Substitutions in an antibody Fv modelled against an ASCH domain protein

The target was an ASCH domain-containing protein from Oscillatoriales: MESTQAIQDVKEITFPATVVSIINRYKLAINRGTIHGLKEGQRVLVYRMSEEELRDPNSGESLGYLEIVKGKGRIIHVQEKISTIESDQKQFRRMATKRTGLYGSGEEVMETLDELIPFEDPEVGDMVKPI

The starting Fv, with VH and VL each numbered sequentially along its own chain, was: VH: DVQLQESGPSLVKPSQTLSLTCSVTGDSVTSRMRSWIRKFPGNRLEYMGYVSSTGSSNYNPSLKSRISITRDTSKNQYYLDLNSVTTEDTATYYCANGNLDYWGQGTLVTVSA VL: DIVLTQSPATLSVTPGNSVSLSCRASQSIDEVLHWYQQKSHESPRLLIKYADDLMSGIPSRFSGSGSGTDFTLSINSVETEDFGMYFCQQGRVIPFTFGGGTKLEIK

The two are predicted to dock like this:
Amino acid sequence: MESTQAIQDVKEITFPATVVSIINRYKLAINRGTIHGLKEGQRVLVYRMSEEELRDPNSGESLGYLEIVKGKGRIIHVQEKISTIESDQKQFRRMATKRTGLYGSGEEVMETLDELIPFEDPEVGDMVKPI
Amino acid sequence: DVQLQESGPSLVKPSQTLSLTCSVTGDSVTSRMRSWIRKFPGNRLEYMGYVSSTGSSNYNPSLKSRISITRDTSKNQYYLDLNSVTTEDTATYYCANGNLDYWGQGTLVTVSA
Amino acid sequence: DIVLTQSPATLSVTPGNSVSLSCRASQSIDEVLHWYQQKSHESPRLLIKYADDLMSGIPSRFSGSGSGTDFTLSINSVETEDFGMYFCQQGRVIPFTFGGGTKLEIK
């Protein structure tokens, strides 16, 4: 039987990172930067952990804790110890809008708009991990 | 169904430490950033600081080293300690979620000799 | 610290009329401005987050606008239940700060 040693690893764990500032509903600052190996363009998930432990109703096995997702984003700026992430999820909608027609009449036309989805209720202390 | 309830003394003497408790029910105290805010006579609100979901704290510089915000996960509570109070610390004290979307009912603390 | 200046300090209105409350920030806070209502003997209630995002359960007669330094809370057709204090709060920079409030009262 191989012994499994409980080792107190003294190394900086890069993720999960922590939200340290809410710039706006689309941009967050996190406590990881170039010294942690973060680069522009990396995709991330913003979430918090639920306190509710889930169990398999058939076996009673612990399945762990539910992640409550706040959104997905991308690192857009990296400093030594801080990075800025921006929401990168979009939805598009077909929307009726009015515009002046050829003869000056109001016309209803269908347009497709790309809208950025904000992070949902982000907080200082929320977790951030790569995806 | 989350509830936040402040408790503690309603009267504190100058130079003493004001100590308040926020009891959290319906949620773990660690699941959210938790804040303290106070409202002075005359309707002035002041954000005092927070304890994060990871246990780190951040304080309003105006309170400098007088303030401590801590938590006890086994009791599902977080705390405000404000040292060296004066009559100017008389206020209604609120606990709240970190995004301030829900506030406790508030507790009036009077600092008087 | 970012200073928020609310005006007017008191706004007297007859129910049924519309009003606008102003909040001005001492520096740009983008859209990270939140509005609260506080009635007598109650805790503050969040009405609007991020300048224009109405909270669930708040009547649609409330709306918000603005970005940068100038922000407005509008109440269309004020009802008697709307009287009380209104505060703005910036969430852009720690420490968060509040405006001095506008008291909305019956004319």

The site combined two stretches of the target. One ran from T18 along a strand, through I23 and N24, to the loop residue R25. The other ran from the acidic D121 and E123 to V124 and G125, with R48 and E51 nearby. All structures and binding effects here were computational estimates, and none was tested by experiment.

The first candidate combined VH R32P and VL Y50R. VH R32, in CDR-H1, formed a salt bridge with target E123 but lay near the like-charged target R48. VL Y50, in CDR-L2, packed against target N24 and R25. The pair underperformed badly in silico, and no reliable binding pose emerged. Losing the bridge or placing a positive charge beside R25 could each have been responsible.

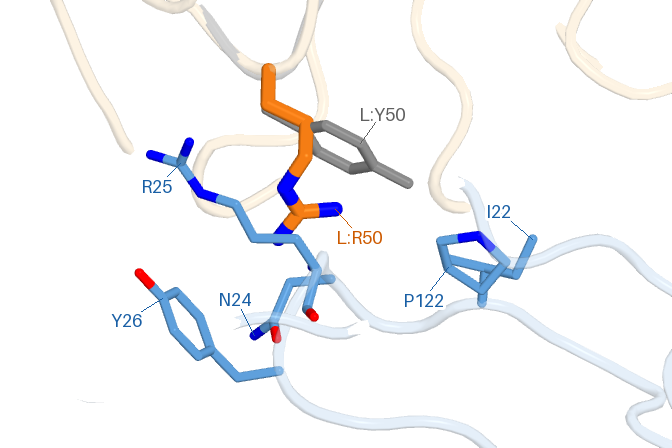
VL Y50R is overlaid on the earlier pose near target N24 and R25, with the old side chain gray, the new one orange and target residues blue. Throughout, dashed lines are the polar contacts of just the one model drawn; the text goes by what most predictions agree on, which may be fewer bonds.

Next came VL D53E and M55E, both in CDR-L2. D53 only grazed target R25, and M55 had no lasting target contact. Predicted binding was sharply reduced, and the complex could not be modelled with confidence. The sparse original contacts did not explain so large a loss.

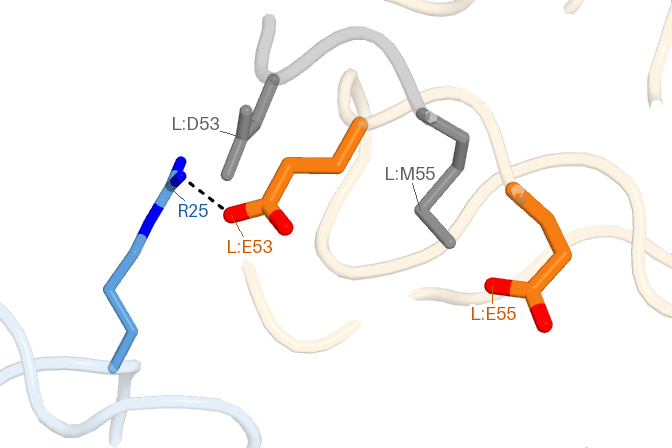
VL D53E and M55E are shown with target R25.

VH R32N, on its own, replaced the arginine that bridged to target E123 with a short, neutral amide. It was far inferior by the score and had no dependable pose. Any relief of repulsion from target R48 apparently could not make up for the missing bridge.

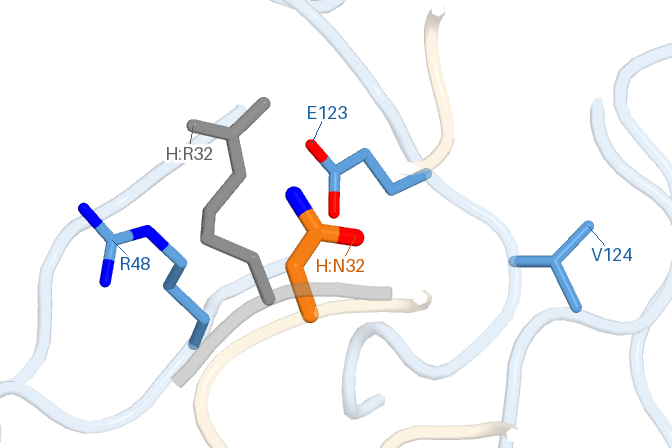
VH R32N is overlaid on the earlier pose near target R48, E123 and V124.

VH R32M gave the same partner of target E123 a long, flexible, uncharged side chain. Predicted binding fell steeply, again without a settled pose. Together with the asparagine result, this suggested that neither polarity nor length sufficed, and that the positive charge mattered.

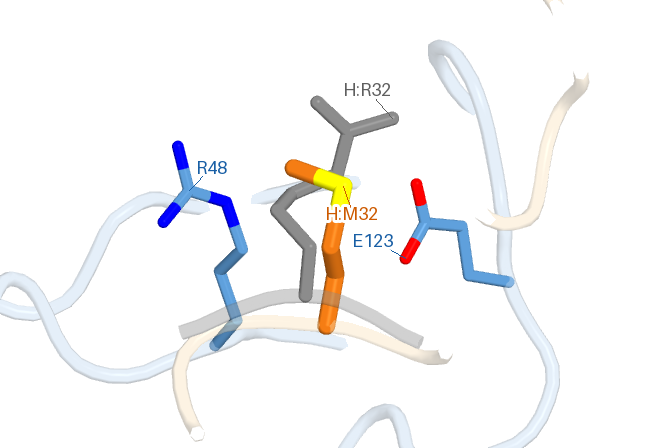
VH R32M is overlaid on the earlier pose near target R48 and E123.

The following candidate paired VH Y50H with VL R92L. The tyrosine, in CDR-H2, rested on target V124, and the arginine, in CDR-L3, lay against target I23. It underperformed by a wide margin in silico, leaving the pose uncertain. Histidine may have covered the valine less well, or leucine may have lacked arginine's reach and polar tip.

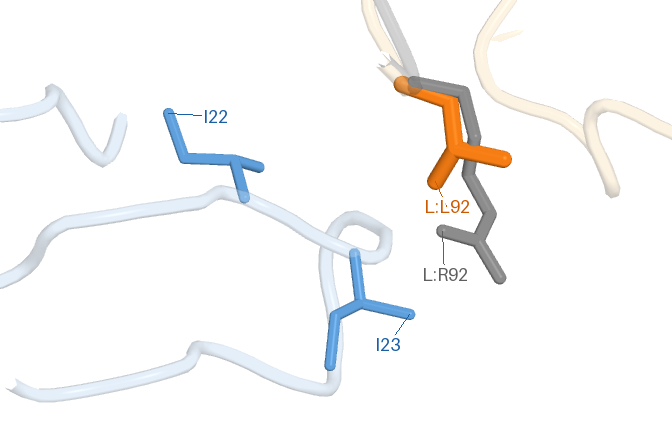
VL R92L is overlaid on the earlier pose near target I22 and I23.

VH Y50L and VL R92N changed those same neighbours of target V124 and I23, now with an aliphatic side chain in VH and a polar one in VL. The result was much inferior by the score, with no trustworthy pose. Both new residues were smaller, so lost packing was plausible, though neither could be singled out.

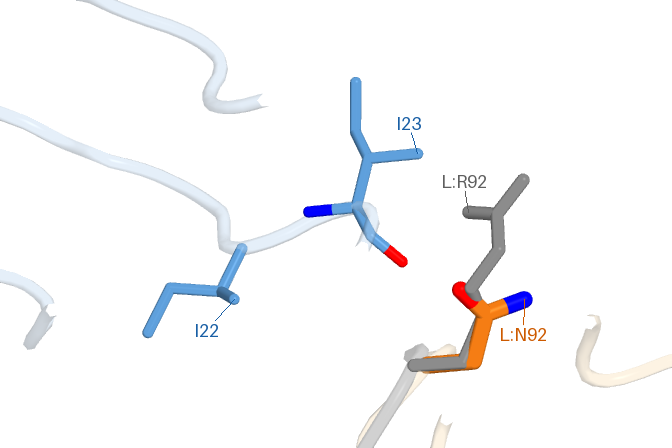
VL R92N is overlaid on the earlier pose near target I22 and I23.

VL D52I put a hydrophobic residue in place of the CDR-L2 aspartate that formed a salt bridge with target R25. Predicted binding was reduced, and the model found no convincing arrangement. Isoleucine could not pair with the arginine's charge, which probably accounted for the loss.

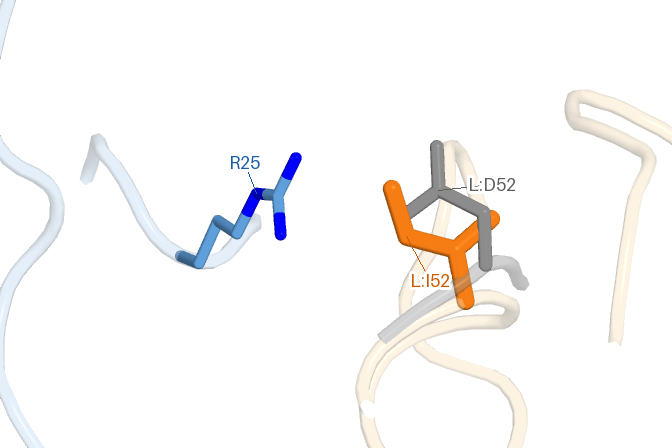
VL D52I is shown with target R25.

VH R32L and Y50E together altered the bridge to target E123 and the ring against target V124. This candidate underperformed heavily in silico and yielded no secure pose. Removing the arginine's charge might have been enough, and a glutamate beside a valine was also a poor chemical match.

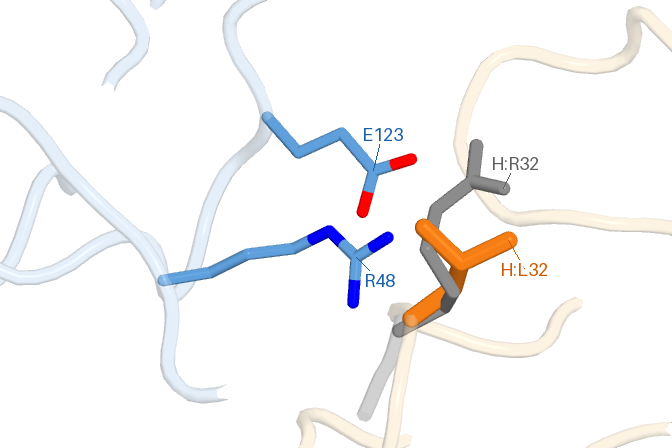
VH R32L is overlaid on the earlier pose near target R48 and E123.

VH R32N then returned alongside VH S52D, a change to a CDR-H2 serine that just brushed target G125. Predicted binding was greatly reduced, and the pose remained unresolved. Since R32N had fared similarly alone, this revealed little about the aspartate.

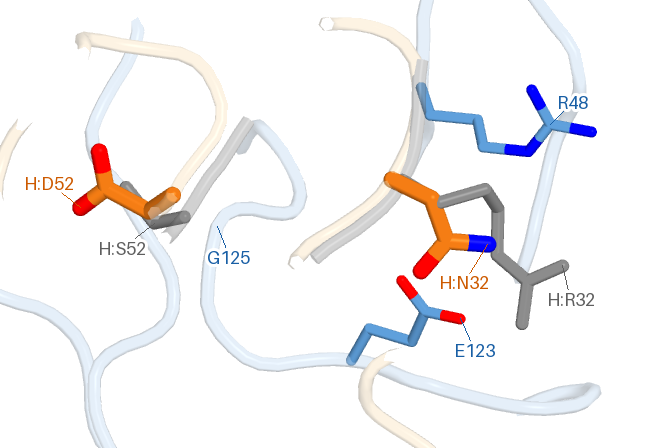
VH R32N and S52D are overlaid on the earlier pose near target R48, E123 and G125.

VL I94R introduced a long, charged side chain at a CDR-L3 position with no consistent target contact. It strongly outperformed the starting design in silico and became the best design so far. R94 hydrogen-bonded to the backbone of target V20, and VL E31 gained packing against target R25. Arginine probably reached a strand carbonyl to which isoleucine could offer no hydrogen bond.

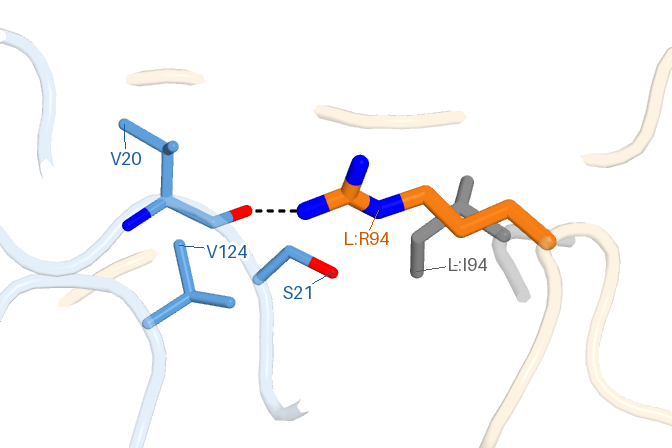
VL I94R is shown with target V20, S21 and V124.

On that background came VL E31D and V93S. E31, in CDR-L1, packed against target N24 and R25, making both a salt bridge to R25 and a hydrogen bond to its backbone. V93, in CDR-L3, made no regular target contact. The pair was superior by the score and was carried forward. D31 kept all of the glutamate's interactions, while S93 stayed clear of the target. VL Y50 gained a backbone hydrogen bond with target R25, although VL V32 lost its packing on target N24 and VL R92 its hydrogen bond to the backbone of target I23. The shorter acid may have let the loops settle better around R25, but neither substitution was tried alone.

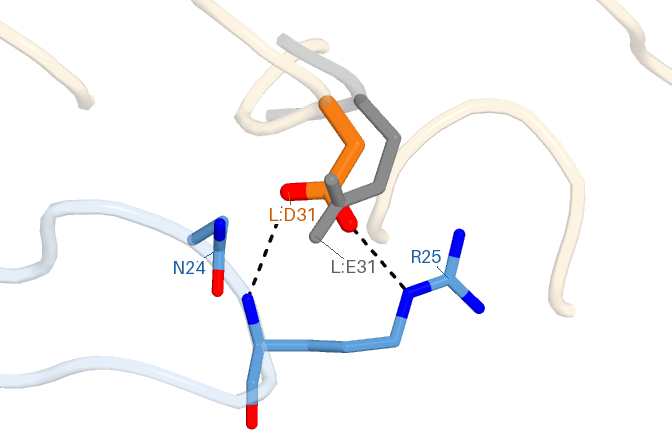
VL E31D is shown with target N24 and R25.

VH G98R, in CDR-H3, and VL A51D, in CDR-L2, placed charges at two small residues without persistent target contacts. Predicted binding dropped far below that of the best design so far, and no credible pose was obtained. The contacts gave no explanation, though crowding or altered loop shape was possible.

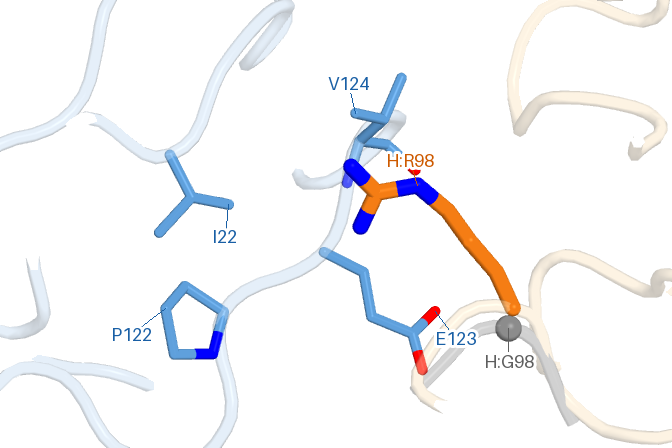
VH G98R is overlaid on the earlier pose near target I22, P122, E123 and V124.

Another candidate joined VH Y50V, at the ring against target V124, with VL D31T, at the acid engaging target N24 and R25. It was markedly inferior by the score and lacked a well-defined pose. Giving up both aromatic packing and a salt bridge likely weakened the two sides of the site at once.

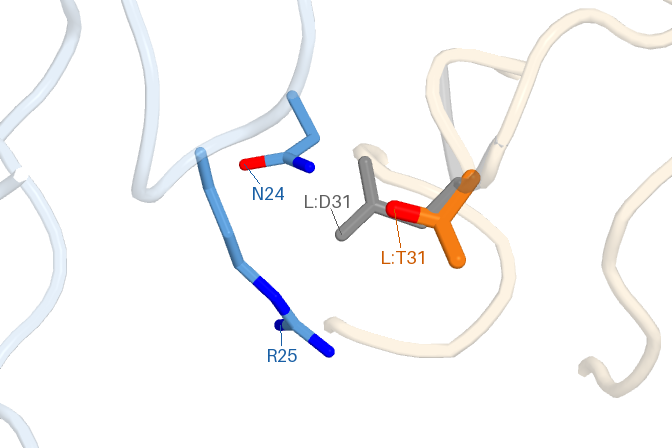
VL D31T is shown with target N24 and R25.

VH S52D was then combined with VL D52S. The VH serine now lightly touched target V124, and the VL aspartate still bridged to target R25. The combination underperformed the best design so far in silico. VH D52 packed against V124, but VL S52 hardly reached R25. VL D53 took up a salt bridge with R25, while VL Y50 lost its backbone hydrogen bond there. As with VL D52I, removing the original acid was a likely cost, although the new VH charge beside a valine may have contributed.

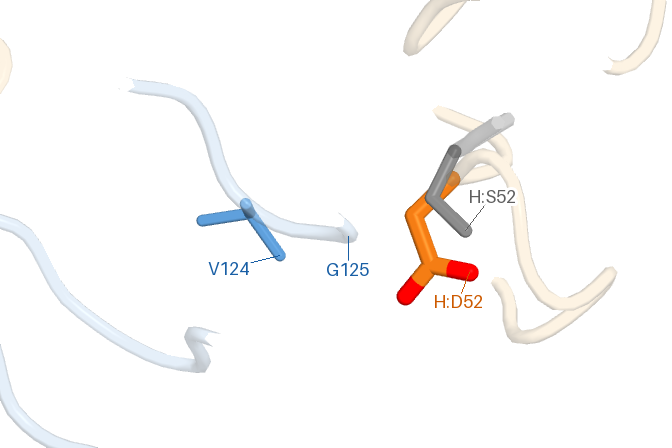
VH S52D is shown with target V124 and G125.

VH S52T and T54N changed two CDR-H2 residues, the serine that skimmed target V124 and the threonine that packed against target G125. Predicted binding was improved, and both were kept. T52 packed against V124 and G125, N54 made only glancing contact with target T18, and VH S53 lost its hydrogen bond to the backbone of G125. Threonine's extra methyl group may have filled space beside the valine, but the two effects were not separated.

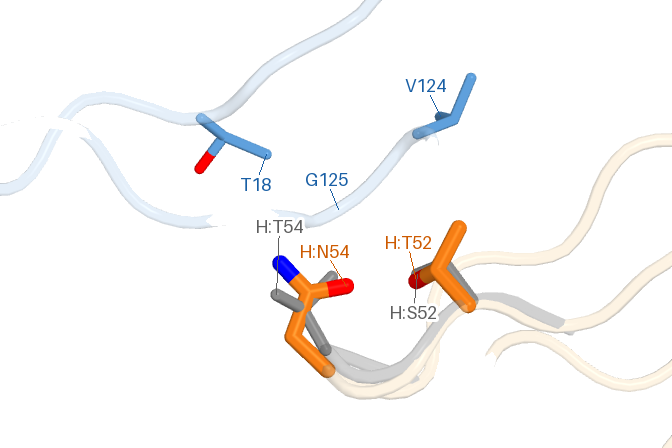
VH S52T and T54N are shown with target T18, V124 and G125.

That candidate was the best overall. It carried VH S52T and T54N with VL E31D, V93S and I94R, had a confidently modelled interface, and far outperformed the start in silico.

Its sequence was: VH: DVQLQESGPSLVKPSQTLSLTCSVTGDSVTSRMRSWIRKFPGNRLEYMGYVTSNGSSNYNPSLKSRISITRDTSKNQYYLDLNSVTTEDTATYYCANGNLDYWGQGTLVTVSA VL: DIVLTQSPATLSVTPGNSVSLSCRASQSIDDVLHWYQQKSHESPRLLIKYADDLMSGIPSRFSGSGSGTDFTLSINSVETEDFGMYFCQQGRSRPFTFGGGTKLEIK

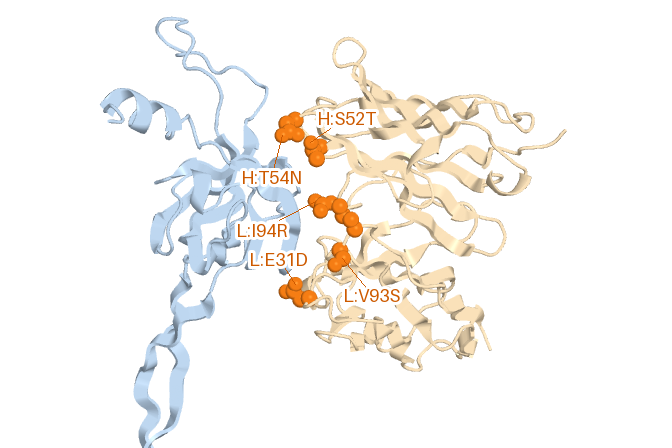
The final complex is shown with the target pale blue, the binder pale orange and the side chains that differ from the start as orange spheres.

The predictions favored a binder that met the target's charges with opposite ones: arginine at VH 32 for target E123, aspartates at VL 31 and 52 for target R25, and the unchanged lysine at VL 49 for target D121. They also favored a long hydrogen-bond donor, arginine, at VL 94 for the backbone of target V20. Around target V124, the preferred design had tyrosine at VH 50 and threonine at VH 52, with VH M33 adding packing and a backbone hydrogen bond to target E123. Tyrosine at VL 50 lay against target I22 and R25, and arginine at VL 92 engaged target S21 and I23, although the evidence for these two and for VH 50 and 52 came only from paired substitutions. The predictions argued most directly against neutralizing VH R32 or VL D52, and more tentatively against shrinking the packing residues or adding charges at VH 98, VL 51 and VL 55.